The target was a HyaD/HybD family hydrogenase maturation endopeptidase from Myxococcia.

Target sequence: MSVVVLGVGNLIMGDEGVGVRCVQALEAEGGLPEHVRLVDGGTATHAILDEVEDLEHLVIVDAVAGTRPPGTIVEYIGDQVPSAFSNRMSPHQYGINDMLAYLALLGRSPKQVTLLGVQPERVELGMELSPTVAGILPALCQQVRATVAR

Starting minibinder: SLRKEFDRLIDDMKYSLEYLKYHEEFSSLQEKAKERVEIVAKYLNLKLEVLENKDGKDSFYYKSKIGNVYIEIRIKKEGGGYSAELDYEYDN

Folding the sequences together gives this model.
Amino acid sequence: MSVVVLGVGNLIMGDEGVGVRCVQALEAEGGLPEHVRLVDGGTATHAILDEVEDLEHLVIVDAVAGTRPPGTIVEYIGDQVPSAFSNRMSPHQYGINDMLAYLALLGRSPKQVTLLGVQPERVELGMELSPTVAGILPALCQQVRATVAR
Amino acid sequence: SLRKEFDRLIDDMKYSLEYLKYHEEFSSLQEKAKERVEIVAKYLNLKLEVLENKDGKDSFYYKSKIGNVYIEIRIKKEGGGYSAELDYEYDN
Repeated sequence: MSVVVLGVGNLIMGDEGVGVRCVQALEAEGGLPEHVRLVDGGTATHAILDEVEDLEHLVIVDAVAGTRPPGTIVEYIGDQVPSAFSNRMSPHQYGINDMLAYLALLGRSPKQVTLLGVQPERVELGMELSPTVAGILPALCQQVRATVAR
Repeated sequence: SLRKEFDRLIDDMKYSLEYLKYHEEFSSLQEKAKERVEIVAKYLNLKLEVLENKDGKDSFYYKSKIGNVYIEIRIKKEGGGYSAELDYEYDN
């Protein structure tokens, strides 16, 4: 049984880094089951293809722009994941969709894919999450833990 | 490791340049590009050395060194927007 939590996003573009920040926080906290791996995918998801082949569950964490209040956490499962990026697609999100499509082409898709998306407040140059998104980071980490425990 | 974190932030800088391509005013792009390098150097707590800084009318070239990595940024006005590129090389 193999599970990967994949954090993606751009650390220098404010809330676009929330997925990576979540993985960093989980790594620092520890306590995940041995079969769960944390992967910092950054903005270059093509470089981590070998880490996400043939999984039982892939959990992706990313900023997902939409019309919800800033800091809202939304869960997308399976076929819903590609549609999550339909409003505004950041550069690294093209890489996520390409990654998933390539795994499907190879017959190596995860058996289950979950995207935990966070509605960003601020996407501009900066190393810090907005106060709103930073404030929900503990809840996001807890939701990742619950998701991988299912 | 520091090397993996550095490689990651270099990619972050490269991808962040996509946000500059649609900026309407060239005069502010130079500072925005330099800020990317400055932010990363500060975050990594590494020395930033500016090696070349050439501001042209429709082009910008910036070469710097963060720790043991050379970083070059080139921005050029093209048609209705800009091309923006980042190249890097580790100092052996």

All structures and binding outcomes here were predicted by computer, and none was measured.

The first candidate changed the binder's histidine 23 to arginine and arginine 36 to methionine. His23, in helix 1, had no lasting target contact, while Arg36, in helix 2, rested on target Leu125. The modelled interface improved, and this became the reference, the design on which further mutations were made. Met36 reached target Ile12 as well as Leu125, and binder Asp12 and Ser16 gained hydrogen bonds to target Thr43 and Asn10, respectively. Methionine plausibly suited the nonpolar patch better than a charged residue, though neither mutation was tested alone.

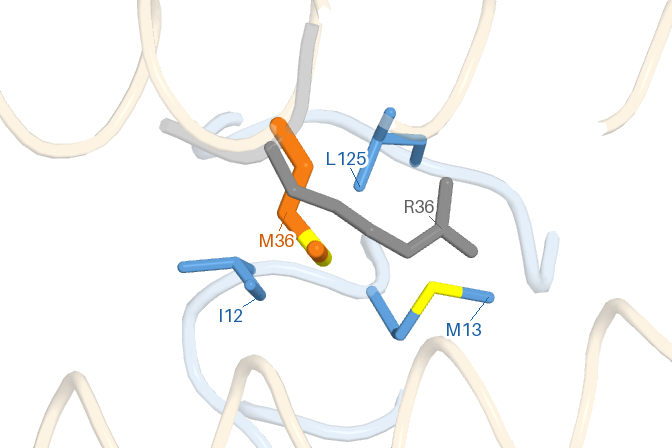
Arginine 36 to methionine near target Ile12, Met13 and Leu125, with the old side chain gray, the new one orange and target residues blue. Dashes in these pictures mark polar contacts in a single prediction; only those that persist from model to model count as bonds in the text.

Next came lysine 32 to methionine and methionine 36 to leucine. Lys32 had grazed target Leu125, and Met36 had spanned Ile12 and Leu125. Predicted affinity was much lower than the reference's. Met32 settled against Leu125 and Leu36 kept both partners, so the contacts did not explain the drop.

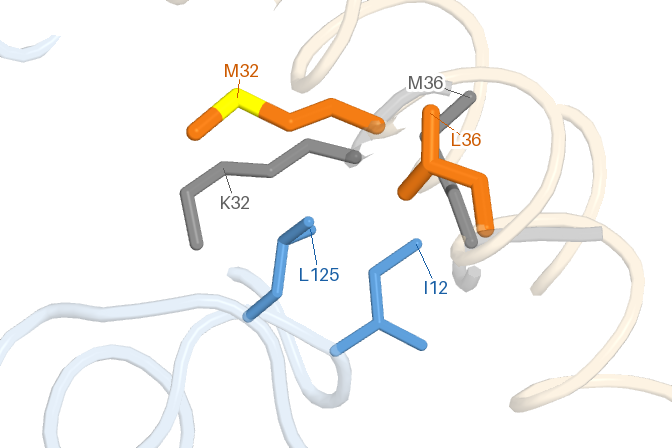
Methionine 36 to leucine and lysine 32 to methionine, beside target Ile12 and Leu125.

Methionine 13 to glutamate and glutamate 35 to aspartate altered residues lying against target Ile12 and Leu125, respectively. The pair was computed to be strongly unfavorable. Glu13 still met Ile12, probably at the cost of placing a charge against hydrocarbon, and the shorter Asp35 scarcely reached Leu125.

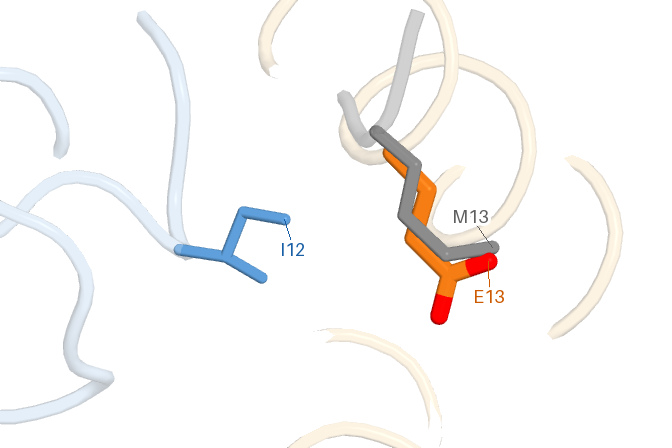
Methionine 13 to glutamate, next to target Ile12.

In helix 2, methionine 36 to glycine was combined with isoleucine 39 to methionine. Met36 had touched target Ile12 and Leu125, and Ile39 had touched Leu125 and Met127. The modelled interface deteriorated. Met39 added target Ile12 and Gly126, but Gly36 made little contact, and binder Glu35 left Leu125. Glycine may have both removed packing and loosened the helix.

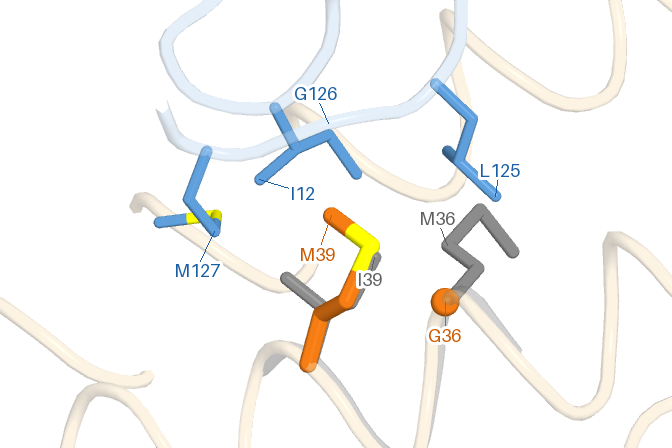
Isoleucine 39 to methionine and methionine 36 to glycine, with target Ile12, Leu125, Gly126 and Met127.

Another candidate changed arginine 8 to histidine and aspartate 12 to valine in helix 1. Arg8 had formed a salt bridge with target Asp40 and touched Leu11, Val20 and Gly42. Asp12 had hydrogen-bonded to target Asn10, Thr43 and the Leu11 backbone. Predicted affinity fell sharply. The binder could no longer be placed reliably on the target, perhaps because valine's side chain cannot hydrogen-bond and histidine lacks arginine's reach and dependable charge.

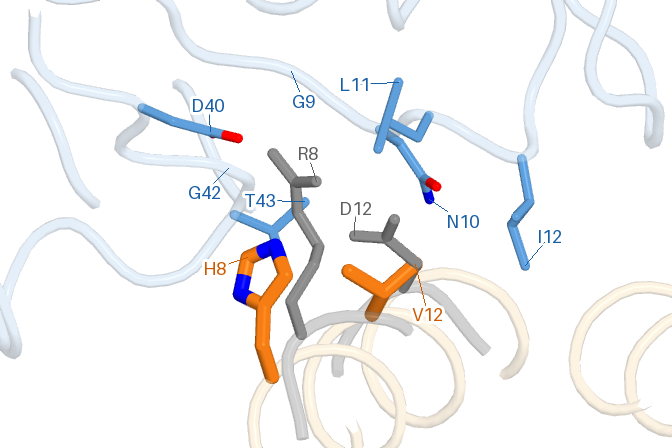
Aspartate 12 to valine and arginine 8 to histidine, with target Asn10, Leu11, Asp40 and Thr43.

Aspartate 11 to serine was paired with tyrosine 43 to glutamate. Asp11 had brushed target Thr43 and Ala44, while Tyr43, in helix 2, had leaned on Met127. The mutations were expected to enhance affinity, and both entered the reference. Ser11 hydrogen-bonded to Thr43, and Glu43 kept the Met127 contact. Binder Glu18 and Tyr19 also gained target Pro91, and binder Leu20 gained target Met13. The small hydroxyl group may have suited Thr43, although its contribution was not isolated.

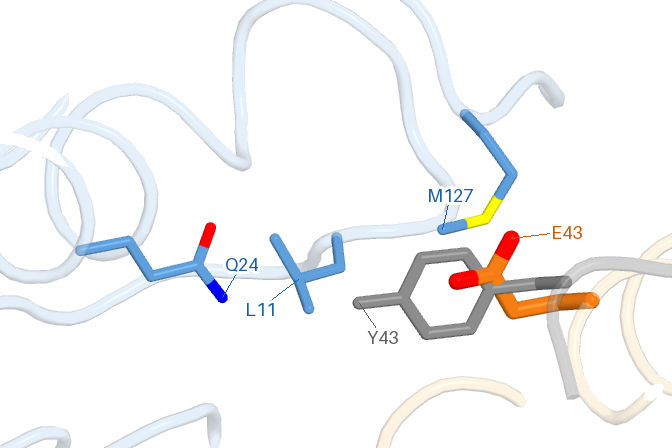
Tyrosine 43 to glutamate, near target Leu11, Gln24 and Met127.

On this reference, glutamate 18 to aspartate and glutamate 35 to tyrosine replaced residues touching target Pro91 and Leu125, respectively. The modelled interface deteriorated markedly. Tyr35 stayed on Leu125, but Asp18 hardly reached Pro91, and binder Tyr15, Tyr19 and Leu20 each lost a contact. Shortening residue 18 may have unsettled that stretch of helix 1.

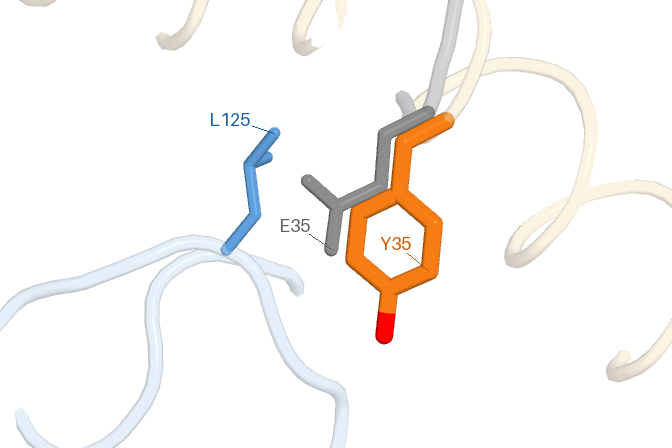
Glutamate 35 to tyrosine, beside target Leu125.

The next candidate carried methionine 13 to isoleucine and glutamate 18 to tryptophan, at positions contacting target Ile12 and Pro91, respectively. It was expected to reduce affinity greatly. Trp18 lay against Pro91, but binder Tyr19 lost that contact, and Ile13 only skimmed Ile12. The branched isoleucine probably lacked methionine's reach, while tryptophan may have crowded its neighbor.

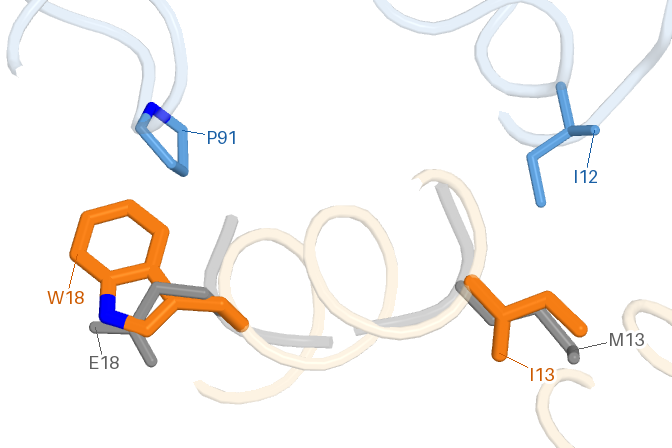
Glutamate 18 to tryptophan and methionine 13 to isoleucine, with target Ile12 and Pro91.

Serine 16 to phenylalanine was tried with glutamate 18 to aspartate. Ser16 had hydrogen-bonded to target Asn10 and touched target Met13, and Glu18 had rested on Pro91. Predicted affinity was far lower. Phe16 contacted target Ile12, Met13 and Leu125, but Asp18 had no stable partner, binder Asp12 lost its bond to Thr43, and binder Tyr19 left Pro91 and Val123. The bulky ring may have wedged the helix away.

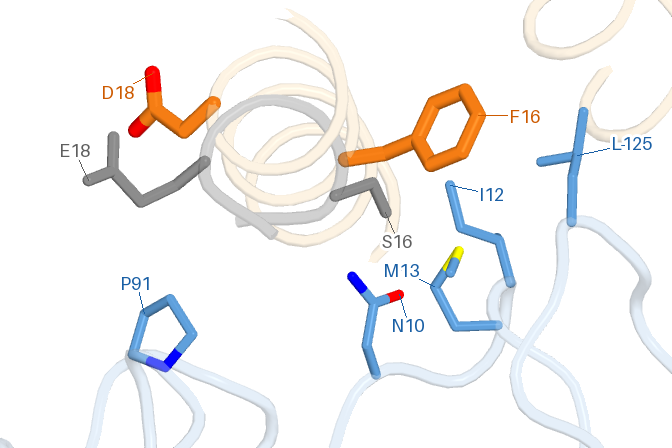
Serine 16 to phenylalanine and glutamate 18 to aspartate, among target Asn10, Ile12, Met13, Pro91 and Leu125.

Lysine 32 to tyrosine and methionine 36 to lysine followed. Both original residues had packed against target Leu125, and Met36 against Ile12 too. The combination was computed to be highly unfavorable. No dependable binding arrangement emerged, so the new contacts were unknown. One possible cause was the return of a positive charge at position 36, beside nonpolar target residues.

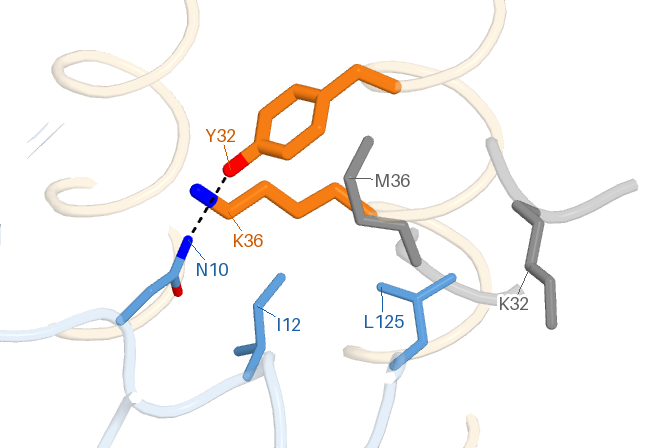
Methionine 36 to lysine and lysine 32 to tyrosine, with target Asn10, Ile12 and Leu125.

A further candidate changed arginine 23 to tyrosine and glutamate 35 to proline. Arg23 had no consistent partner, whereas Glu35 had touched target Leu125. The modelled interface deteriorated severely. Tyr23 found target Arg88, but Pro35 made only glancing contact with Leu125. Proline lacks a backbone amide hydrogen and likely disturbed helix 2.

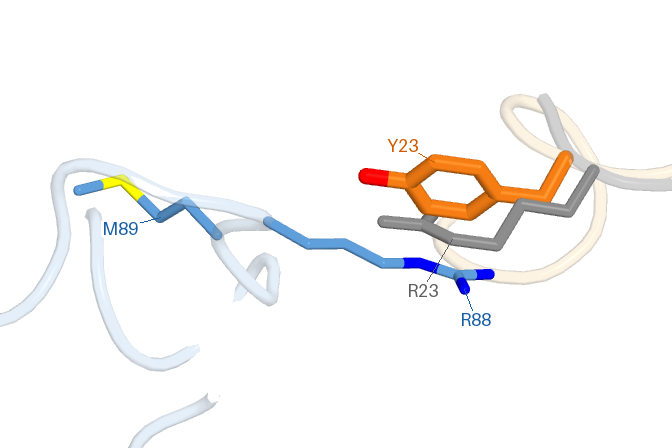
Arginine 23 to tyrosine, near target Arg88 and Met89.

Glutamate 18 to asparagine accompanied isoleucine 39 to glutamine. Glu18 had met target Pro91, and Ile39 had sat among target Ile12, Leu125 and Met127. A large reduction in affinity was predicted. Asn18 lost Pro91 and Gln39 retained only Met127, although binder Glu43 gained a salt bridge to target Arg21. A polar amide was probably a poor substitute for isoleucine in this hydrophobic cluster.

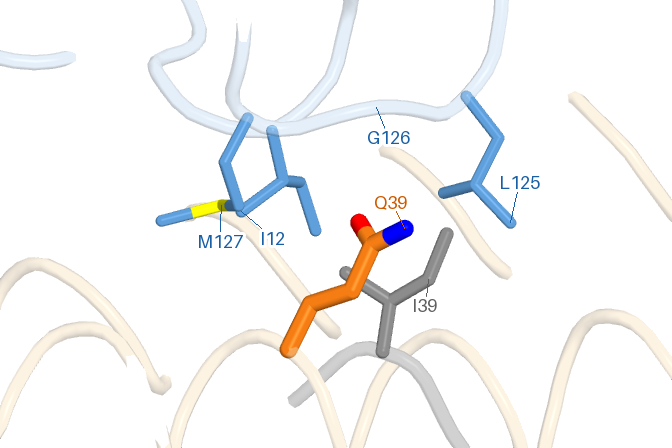
Isoleucine 39 to glutamine, with target Ile12, Leu125, Gly126 and Met127.

Tyrosine 19 to leucine and glutamate 43 to leucine were made together. Tyr19 had covered target Met13, Pro91 and Val123, and Glu43 had touched Met127. Predicted affinity was lower. Leu43 kept Met127, and binder Arg23 gained a hydrogen bond to the Val123 backbone, but Leu19 merely brushed target Met13 and Val123. Leucine seemed too small to replace the aromatic ring.

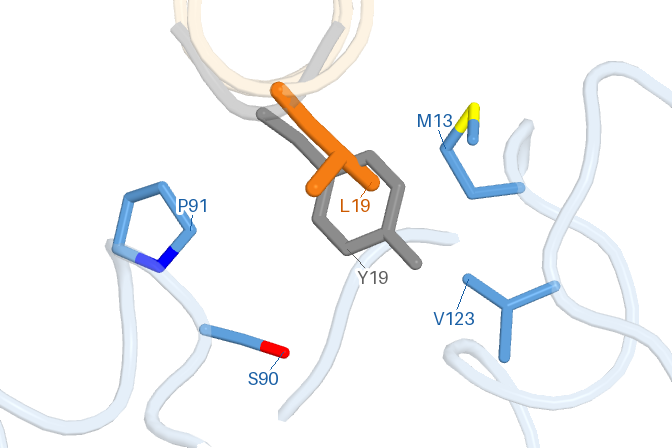
Tyrosine 19 to leucine, near target Met13, Ser90, Pro91 and Val123.

Lysine 32 to glutamine and valine 40 to isoleucine altered helix 2 residues resting on target Leu125 and Ile12, respectively. This candidate was computed to be unfavorable. Both new residues kept those partners, while binder Leu20 lost Leu125 and binder Met36 lost Ile12. Extra bulk at position 40 might have shifted its neighbors, but the contacts gave no clear cause.

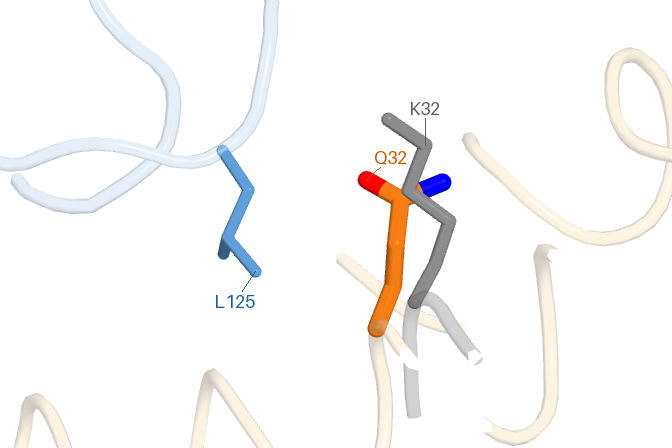
Lysine 32 to glutamine, beside target Leu125.

Another pairing was arginine 8 to valine with glutamate 18 to arginine. Arg8 had touched target Leu11 and bridged to Asp40, and Glu18 had contacted Pro91. The modelled interface deteriorated substantially. Arg18 still reached Pro91, but Val8 made no persistent contact, suggesting that the missing salt bridge was costly.

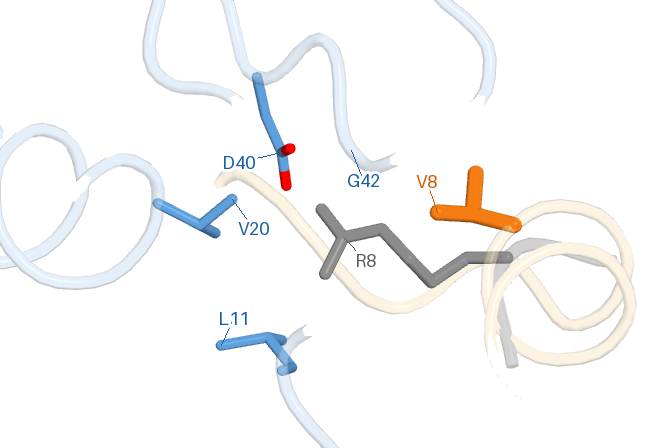
Arginine 8 to valine, with target Leu11, Val20, Asp40 and Gly42.

Leucine 9 to tyrosine was combined with serine 16 to alanine in helix 1. Leu9 had grazed target Ile12, while Ser16 had hydrogen-bonded to target Asn10 and touched target Met13. Predicted affinity was higher, and this candidate became the reference. Tyr9 packed against Ile12, and Ala16 against target Ile12 and Met13, while binder Met36 and Val40 lost Ile12. Closer nonpolar packing from helix 1 may have outweighed the lost hydrogen bond, though either mutation could have driven the gain.

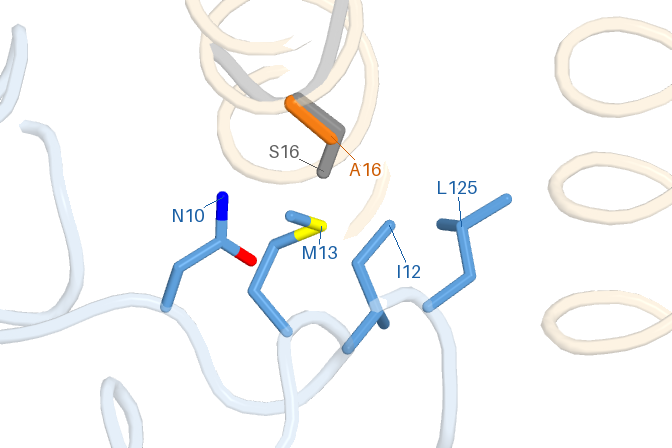
Serine 16 to alanine, among target Asn10, Ile12, Met13 and Leu125.

That candidate was the best overall, with a confidently modelled interface and much higher predicted affinity than the starting design. It carried leucine 9 to tyrosine, aspartate 11 to serine, serine 16 to alanine, histidine 23 to arginine, arginine 36 to methionine and tyrosine 43 to glutamate.

Final sequence: SLRKEFDRYISDMKYALEYLKYREEFSSLQEKAKEMVEIVAKELNLKLEVLENKDGKDSFYYKSKIGNVYIEIRIKKEGGGYSAELDYEYDN

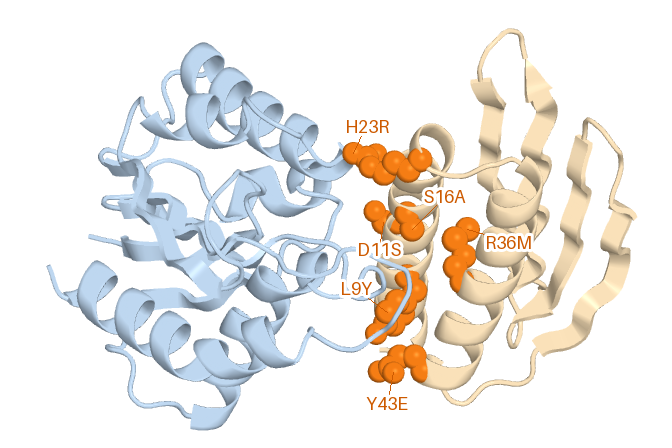
The final complex, with the target pale blue, the binder pale orange and side chains that differ from the start as orange spheres.

Because mutations came in pairs, preferences at single positions remained inferences. The predictions favored a polar anchor on binder helix 1: a long, positive Arg8 for target Asp40, Asp12 for target Asn10 and Thr43, and a small hydroxyl at position 11 for Thr43. Around target Ile12 and Met13, they favored nonpolar packing from binder Tyr9 and Met13, with a small residue at 16. Toward target Pro91, the favored design kept aromatic rings at 15 and 19 and glutamate at 18.

On helix 2, the predictions favored hydrophobic Met36 and Ile39 against target Leu125, with Lys32 and Glu35 alongside, and Ile39 and Glu43 against target Met127. They disfavored candidates that removed the polar anchor, added bulk at 16, shortened 18 or 19, put charged or polar groups at binder positions 13, 36 or 39, or introduced glycine or proline into helix 2.